# A minibinder against carbon monoxide dehydrogenase subunit G

The target is subunit G of carbon monoxide dehydrogenase from Nitrososphaerota, possibly just one domain of that protein.

Target sequence: MEGSMEVAASPSETLRRLRDPAWLGKCLPNLASLELLGEREFKATFYLDIGELTKVAGYLSRIRADMRFRYEDEGGGGVRVLGTGRVVGAKIGLTIDVKVAQSEKGTQINWSADADLGVIQRLLGEATIRRVAHRQIELLTAKLKDALDSGIN

The starting binder has 74 residues and meets the target with two helices.

Starting sequence: SSPALRAAAILLSLLVQSQRQMIANILLLRARARRRGDEEEEEELEEVLRFAQNQLRKAEEAHRRIVEELRRQQ

The predicted pose of the binder on its target:
Amino acid sequence: MEGSMEVAASPSETLRRLRDPAWLGKCLPNLASLELLGEREFKATFYLDIGELTKVAGYLSRIRADMRFRYEDEGGGGVRVLGTGRVVGAKIGLTIDVKVAQSEKGTQINWSADADLGVIQRLLGEATIRRVAHRQIELLTAKLKDALDSGIN
Amino acid sequence: SSPALRAAAILLSLLVQSQRQMIANILLLRARARRRGDEEEEEELEEVLRFAQNQLRKAEEAHRRIVEELRRQQ
Repeated sequence: MEGSMEVAASPSETLRRLRDPAWLGKCLPNLASLELLGEREFKATFYLDIGELTKVAGYLSRIRADMRFRYEDEGGGGVRVLGTGRVVGAKIGLTIDVKVAQSEKGTQINWSADADLGVIQRLLGEATIRRVAHRQIELLTAKLKDALDSGIN
Repeated sequence: SSPALRAAAILLSLLVQSQRQMIANILLLRARARRRGDEEEEEELEEVLRFAQNQLRKAEEAHRRIVEELRRQQ
């Protein structure tokens, strides 16, 4: 999956914030907990909503994901985040690449994400996974734009 | 109210049915992994199965509680 967004913050400020797991954690949707493991590594627990029936019992249809993320530097213009973890006990992997560039109104962010979902793909199917991913990306994008347009830390 | 409670009972009944189907699918995938000798995938599916069984138990309990409440209103 891939996409783009524009924010008001400068490219250097945008990169600084994207490389800070504590700040980035404030923008992550459905985050239940975050634990810093070092300068470039953190663990996070998420509860994802994957069904239209999630509201009946409040918590019965939420899916727990336990993830460990590590940053890799891509030089001055980007960041790569490698994620490994478990969703309902099954292993998953994520690679997220982010590139920033100066734009007329601030910073253009271009991102791509690649996922190895293993048995989760076979159990939930492509349509369900795509719907959940689009929702998470929409929420993350809105929070990032709000935070990077306002300059709030 | 009784209409909201009846709607919740129906939705929980559908959730229970969906969770039972998911467990059947997990069991099928585990059997396939076992036949292939894929021990890592088999272990993953065993963890997924335990999670799904716990979710089913919770859904069944919630459904039972709502059905009991509906009977008390009659």

The site on the target includes a largely looped stretch from L53 to I63, a strand-and-loop segment from R86 to K91, and a helix bearing V119, R122, L123 and L124. Every structure and binding outcome here is computed, not measured. Each mutant is built on and compared with the baseline, the best design up to that point.

## Along the two binder helices

The first mutant is M22->A, which shortens a helix 1 methionine resting on the target's L123. It is predicted to make the binder bind worse, and no reliable bound structure emerges. Alanine is probably too short to cover that leucine.

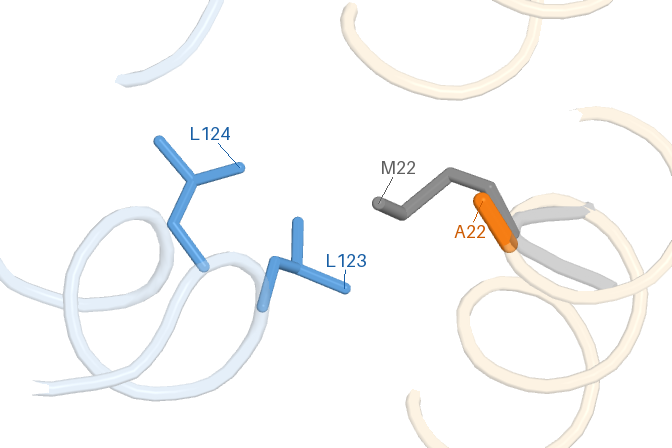
M22->A, overlaid on the earlier design's pose near target L123 and L124, with the old side chain gray, the new one orange and target residues blue. Only one of the repeated predictions is pictured each time, with dashes for its possible hydrogen bonds; the discussion ignores those that don't recur across predictions.

Next come L12->Y, Q17->E and K58->R. The binder's L12 lies against target V56 and its K58 against target L60, while Q17 has no stable partner. The binder ends up binding about as well as before in the model. None of the new side chains holds a contact, and binder Q55 loses its hydrogen bond to the target's L60 backbone, so these interactions may be dispensable. The baseline stays.

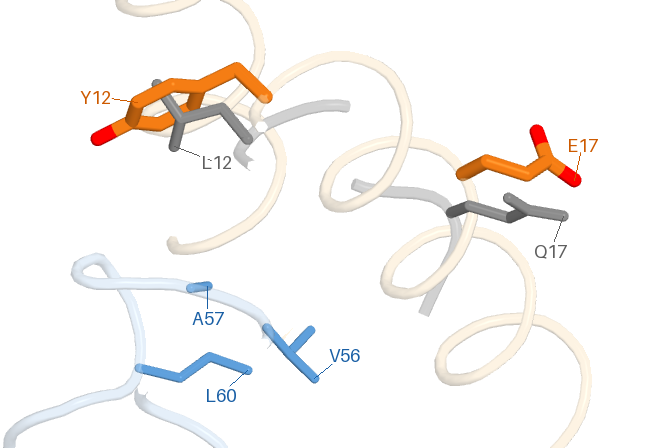
L12->Y and Q17->E, with target V56, A57 and L60.

E44->W and K58->M replace two charged residues on helix 2, the first touching target A90 and K91, the second target L60. Predicted affinity is severely compromised, with no dependable pose. Tryptophan may be too bulky beside the target's strand, though the two mutations cannot be separated.

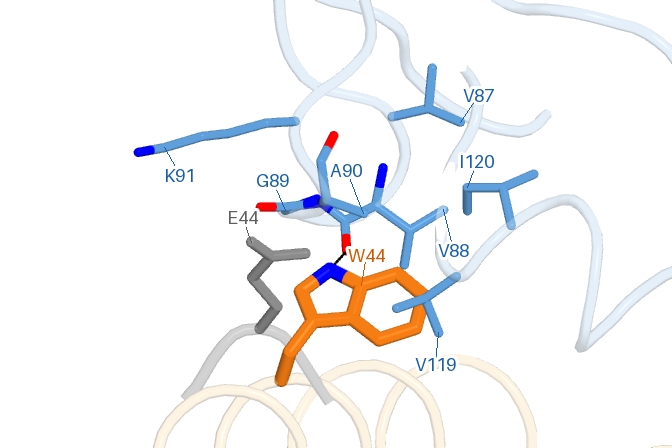
E44->W, with target V87 through K91, V119 and I120.

V48->T alters a helix 2 valine that only grazes the target's V88, A90 and L123. The mutation is expected to weaken binding, and the complex is no longer modelled with confidence. Threonine is about the size of valine, so the likely cost is a hydroxyl among nonpolar neighbors.

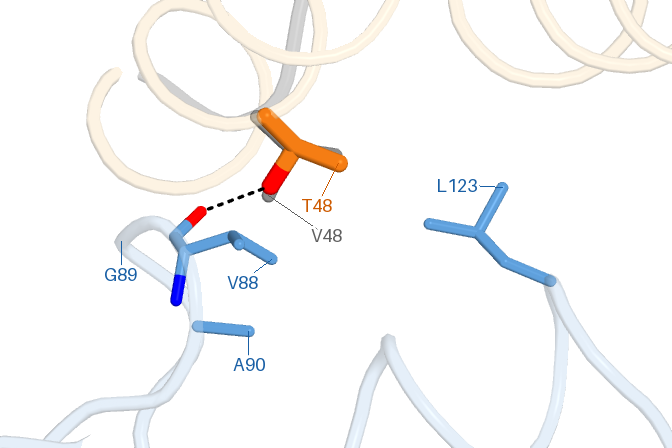
V48->T, with target V88, G89, A90 and L123.

A8->M comes with E41->D. Binder A8 brushes target V56, while E41 leans on target V119 and forms a salt bridge with R122. The pair leaves the binder with poorer predicted binding and an uncertain placement. Aspartate keeps the charge but may lack the reach, or the larger methionine may be responsible.

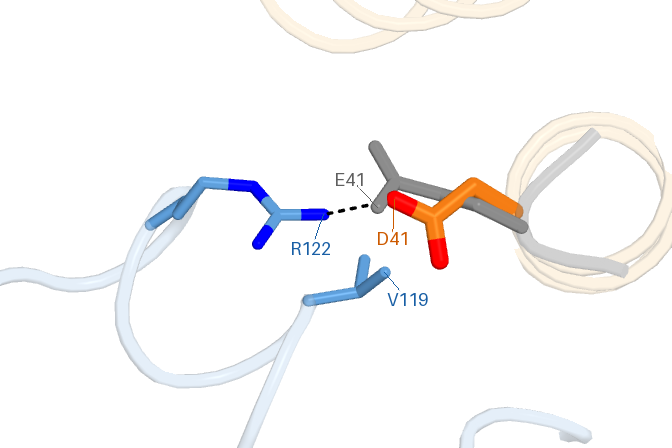
E41->D, with target V119 and R122.

V16->I and V48->L each add a carbon. Binder V16 has no lasting target contact, and V48 sits loosely by target V88, A90 and L123. Computed affinity improves, and both mutations enter the baseline. I16 still has no partner, but L48 nestles against target V88 and I120. Binder E47 also gains contact with V88, while E44 loses its packing against target K91. Better filling of a hydrophobic hollow by L48 is the likeliest explanation, although that mutation is not isolated.

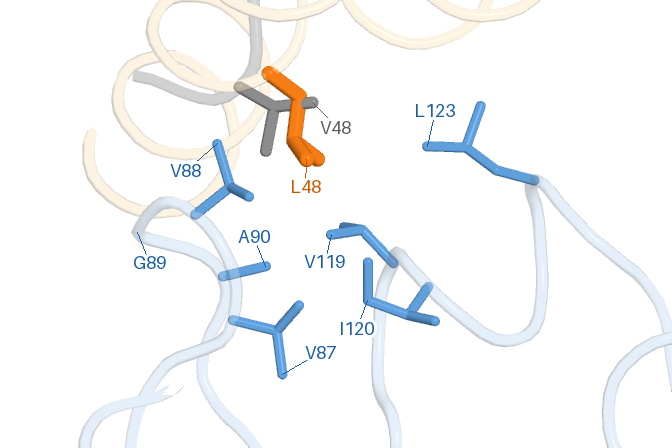
V48->L, with target V87 through A90, V119, I120 and L123.

## Hydrophobic contacts and the acidic patch

L45->M, F51->L and I66->L exchange hydrophobic residues on helix 2. L45 covers target V119, F51 lies across target I63 and V88, and I66 makes no consistent contact. Together they make predicted binding much worse and leave the pose unresolved. Losing the broad aromatic ring or reshaping the V119 contact could each undo a close fit.

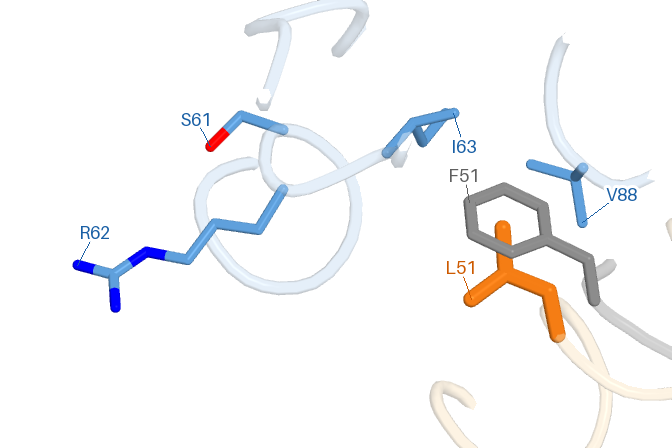
F51->L, with target S61, R62, I63 and V88.

In the next mutant, the mutations are L29->F, E40->Y and E44->L. Binder L29 touches target R122 and L123, E40 is salt-bridged to target K91, and E44 rests on A90. The binder ends up far weaker in the prediction, with no credible docking. Removing both acids beside a lysine is a plausible cause, but the phenylalanine could contribute.

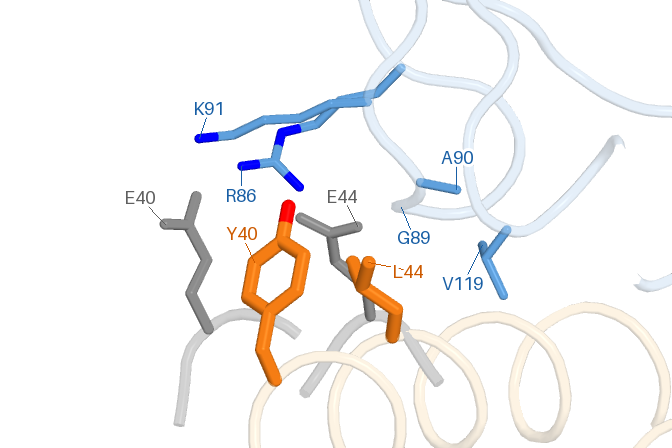
E44->L and E40->Y, with target R86, G89, A90, K91 and V119.

L11->N puts a polar residue on helix 1. The leucine meets target L53 in the starting design but has no steady partner in this baseline. Predicted affinity is essentially unaltered, so the mutation is not kept. N11 touches target L53 and binder M22 picks up L124, without evident benefit.

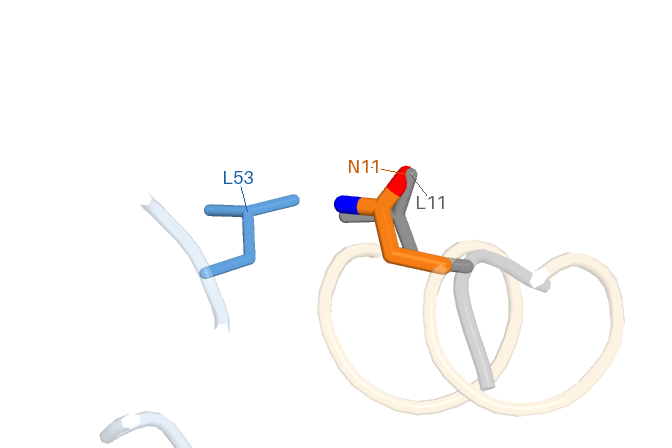
L11->N, with target L53.

E44->A is paired with A62->V. Binder E44 contacts target A90, and A62 skims target A57. The combination is modelled as binding worse. A44 still reaches A90, and V62 comes only lightly against target V56 and Y59. The contacts explain little, though losing a negative charge near target K91 may matter.

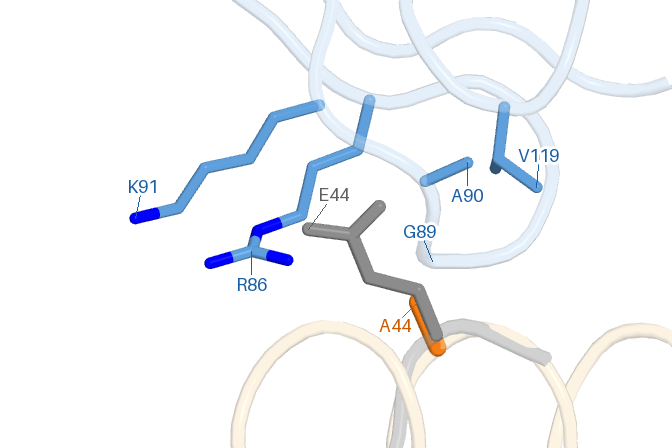
E44->A, with target R86, G89, A90, K91 and V119.

E40->A, E44->Y and L45->I change the binder residues facing target K91, A90 and V119, respectively. Predicted binding falls steeply, and no trustworthy complex results. Alanine cannot form the K91 salt bridge, and the tyrosine or the beta-branched isoleucine may fit poorly as well.

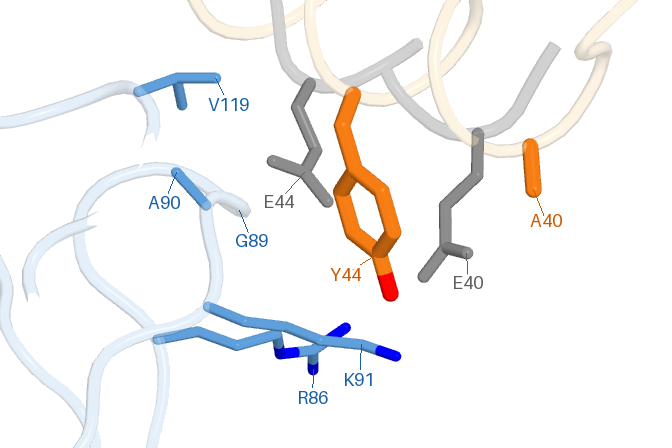
E44->Y and E40->A, with target R86, G89, A90, K91 and V119.

L45->M now appears alone, replacing the leucine over target V119. Expected affinity is compromised, and the binder has no well-defined pose. Since both residues are hydrophobic, shape seems to matter: compact, branched leucine probably fits the valine better than flexible methionine does.

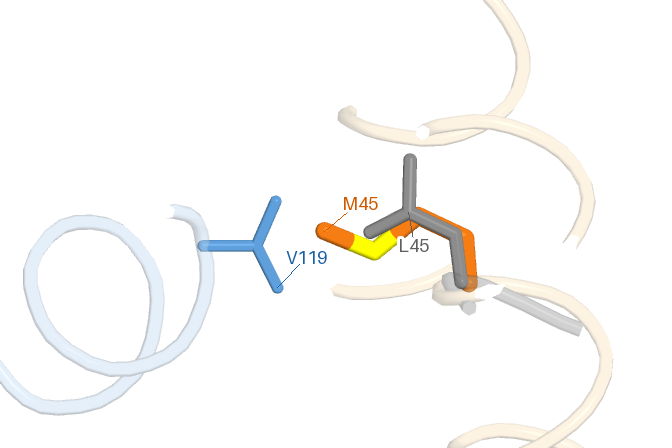
L45->M, with target V119.

## Helix 1 and the central face of helix 2

L15->F, N25->R and L29->M all lie on helix 1. L15 is at the margin of target L53 and L60, N25 just reaches target L123, and L29 sits against R122 and L123. The trio is predicted to make the binder bind better and becomes the baseline. F15 presses against both L53 and L60. R25 lies along L123 and hydrogen-bonds to its backbone, while M29 keeps the old contacts. Longer side chains appear to close gaps in two regions, but no single mutation can take the credit.

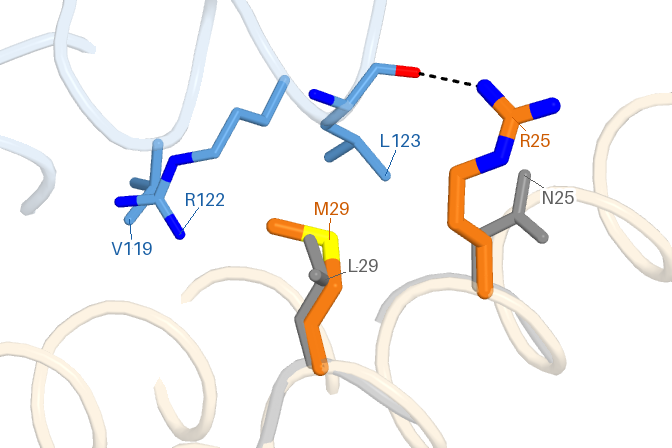
L29->M and N25->R, with target V119, R122 and L123.

L11->F, E41->P and E44->D follow. Binder L11 lightly touches target L53 and T54, E41 meets V119 and pairs with R122, and E44 contacts A90 and K91. The binder ends up binding far worse by prediction, and its position is uncertain. Proline removes the salt-bridging acid and tends to distort helices, making it a natural suspect among the three.

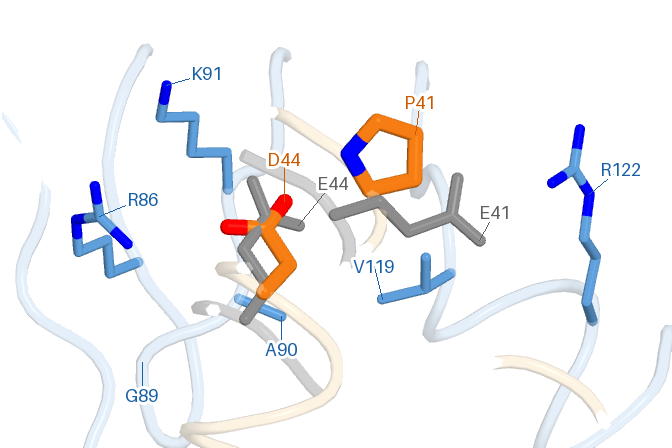
E44->D and E41->P, with target R86, G89, A90, K91, V119 and R122.

L48->T replaces the leucine seated against target V88 and I120. Modelled affinity declines. T48 hydrogen-bonds to the V88 backbone, and binder E44 gains contact with target G89, but the leucine's packing is gone. Threonine has now lost to both valine and leucine, suggesting that nonpolar bulk is worth more here than a hydrogen bond.

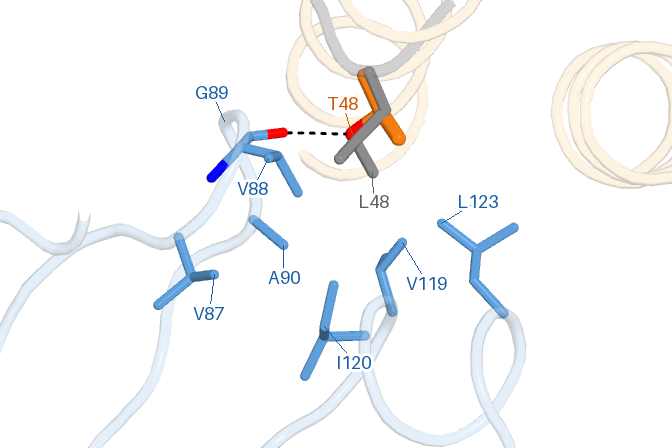
L48->T, with target V87 through A90, V119, I120 and L123.

L11->N returns on the current baseline, where the leucine grazes target L53 and T54. This time it is predicted to strengthen binding, and it is carried forward. N11 settles against target K55, and binder F15 extends its contact to V56. The same mutation was neutral earlier, so its value seems to depend on its surroundings, perhaps on F15 one helical turn away.

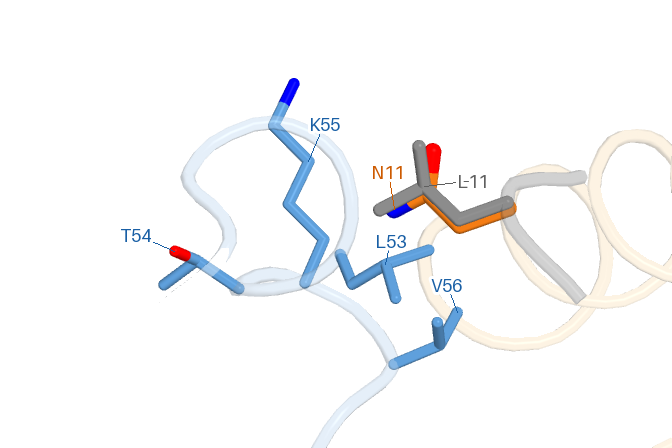
L11->N, with target L53, T54, K55 and V56.

E40->L, E44->D and A59->L alter helix 2. E40 is salt-bridged to target K91. E44 now touches A90, K91 and V119 and hydrogen-bonds to the K91 backbone, while binder A59 brushes target L60. The computed outcome is much weaker binding, without a convincing pose. Leucine cannot pair with K91, and aspartate may fall short of its backbone, though the added bulk at 59 could also hurt.

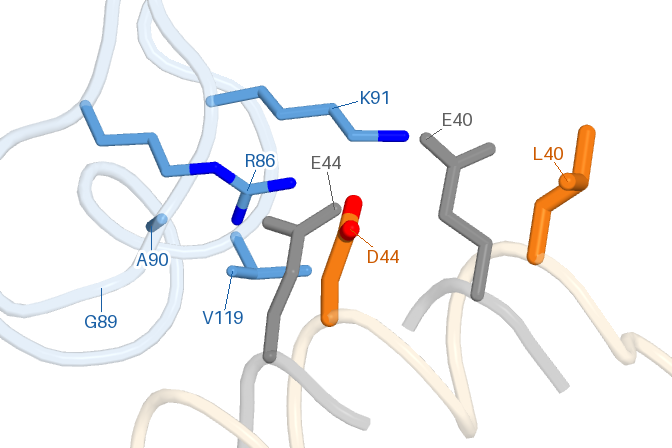
E44->D and E40->L, with target R86, G89, A90, K91 and V119.

R25->I accompanies L45->M. In this baseline, binder R25 only skims target L123, and L45 still covers V119. Predicted affinity is badly compromised, and no firm placement is found. L45->M was already harmful alone. The steeper drop may reflect R25->I, but the baseline also differs, and the arginine's light contact explains little.

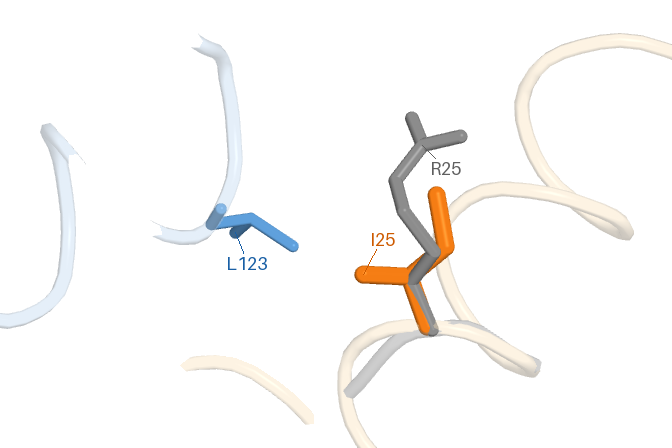
R25->I, overlaid on the earlier design's pose near target L123.

## The assembled interface

The best design carries L11->N, L15->F, V16->I, N25->R, L29->M and V48->L. It is predicted to bind far better than the starting design, with a confidently modelled interface.

Final sequence: SSPALRAAAINLSLFIQSQRQMIARILLMRARARRRGDEEEEEELEELLRFAQNQLRKAEEAHRRIVEELRRQQ

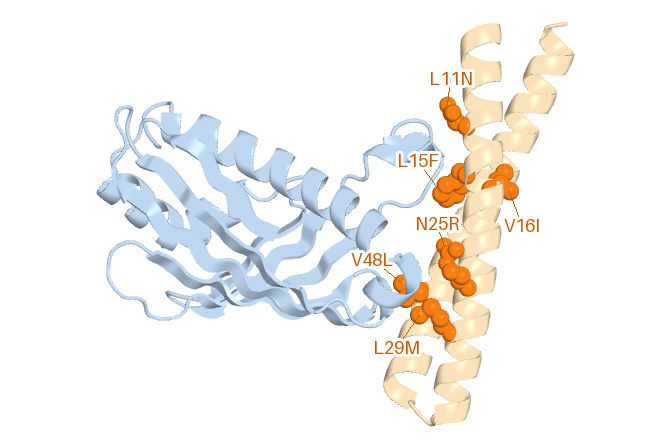
The whole final complex, with the target pale blue, the binder pale orange and side chains that differ from the start as orange spheres.

## What the target asks of a binder

The predictions favor a closely fitted hydrophobic center. That means leucine at binder position 48 against target V88 and A90, leucine at 45 over V119, and a long nonpolar residue such as methionine at 22 against L123 and L124. Single mutations support each of these. Binder I26 and M29 help cover target L123, and F51 spans target S61, I63 and V88, though their individual value is untested.

Beside that center, the models favor glutamates: binder E40 pairing with target K91, E41 with R122, and E44 reaching the K91 backbone. Every mutant that replaces one fares worse, even with aspartate, although each also carries other mutations.

Along the target's L53 to I63 stretch, the favored arrangement is binder F15 against L53, V56 and L60, with the small polar N11 by K55. Binder N54, Q55 and K58 hydrogen-bond to target S61 in the final model, but positions 12, 17 and 58 tolerated a joint change in the starting design.

The predictions argue against threonine at 48, methionine at 45, alanine at 22, and shortening or neutralizing the three glutamates.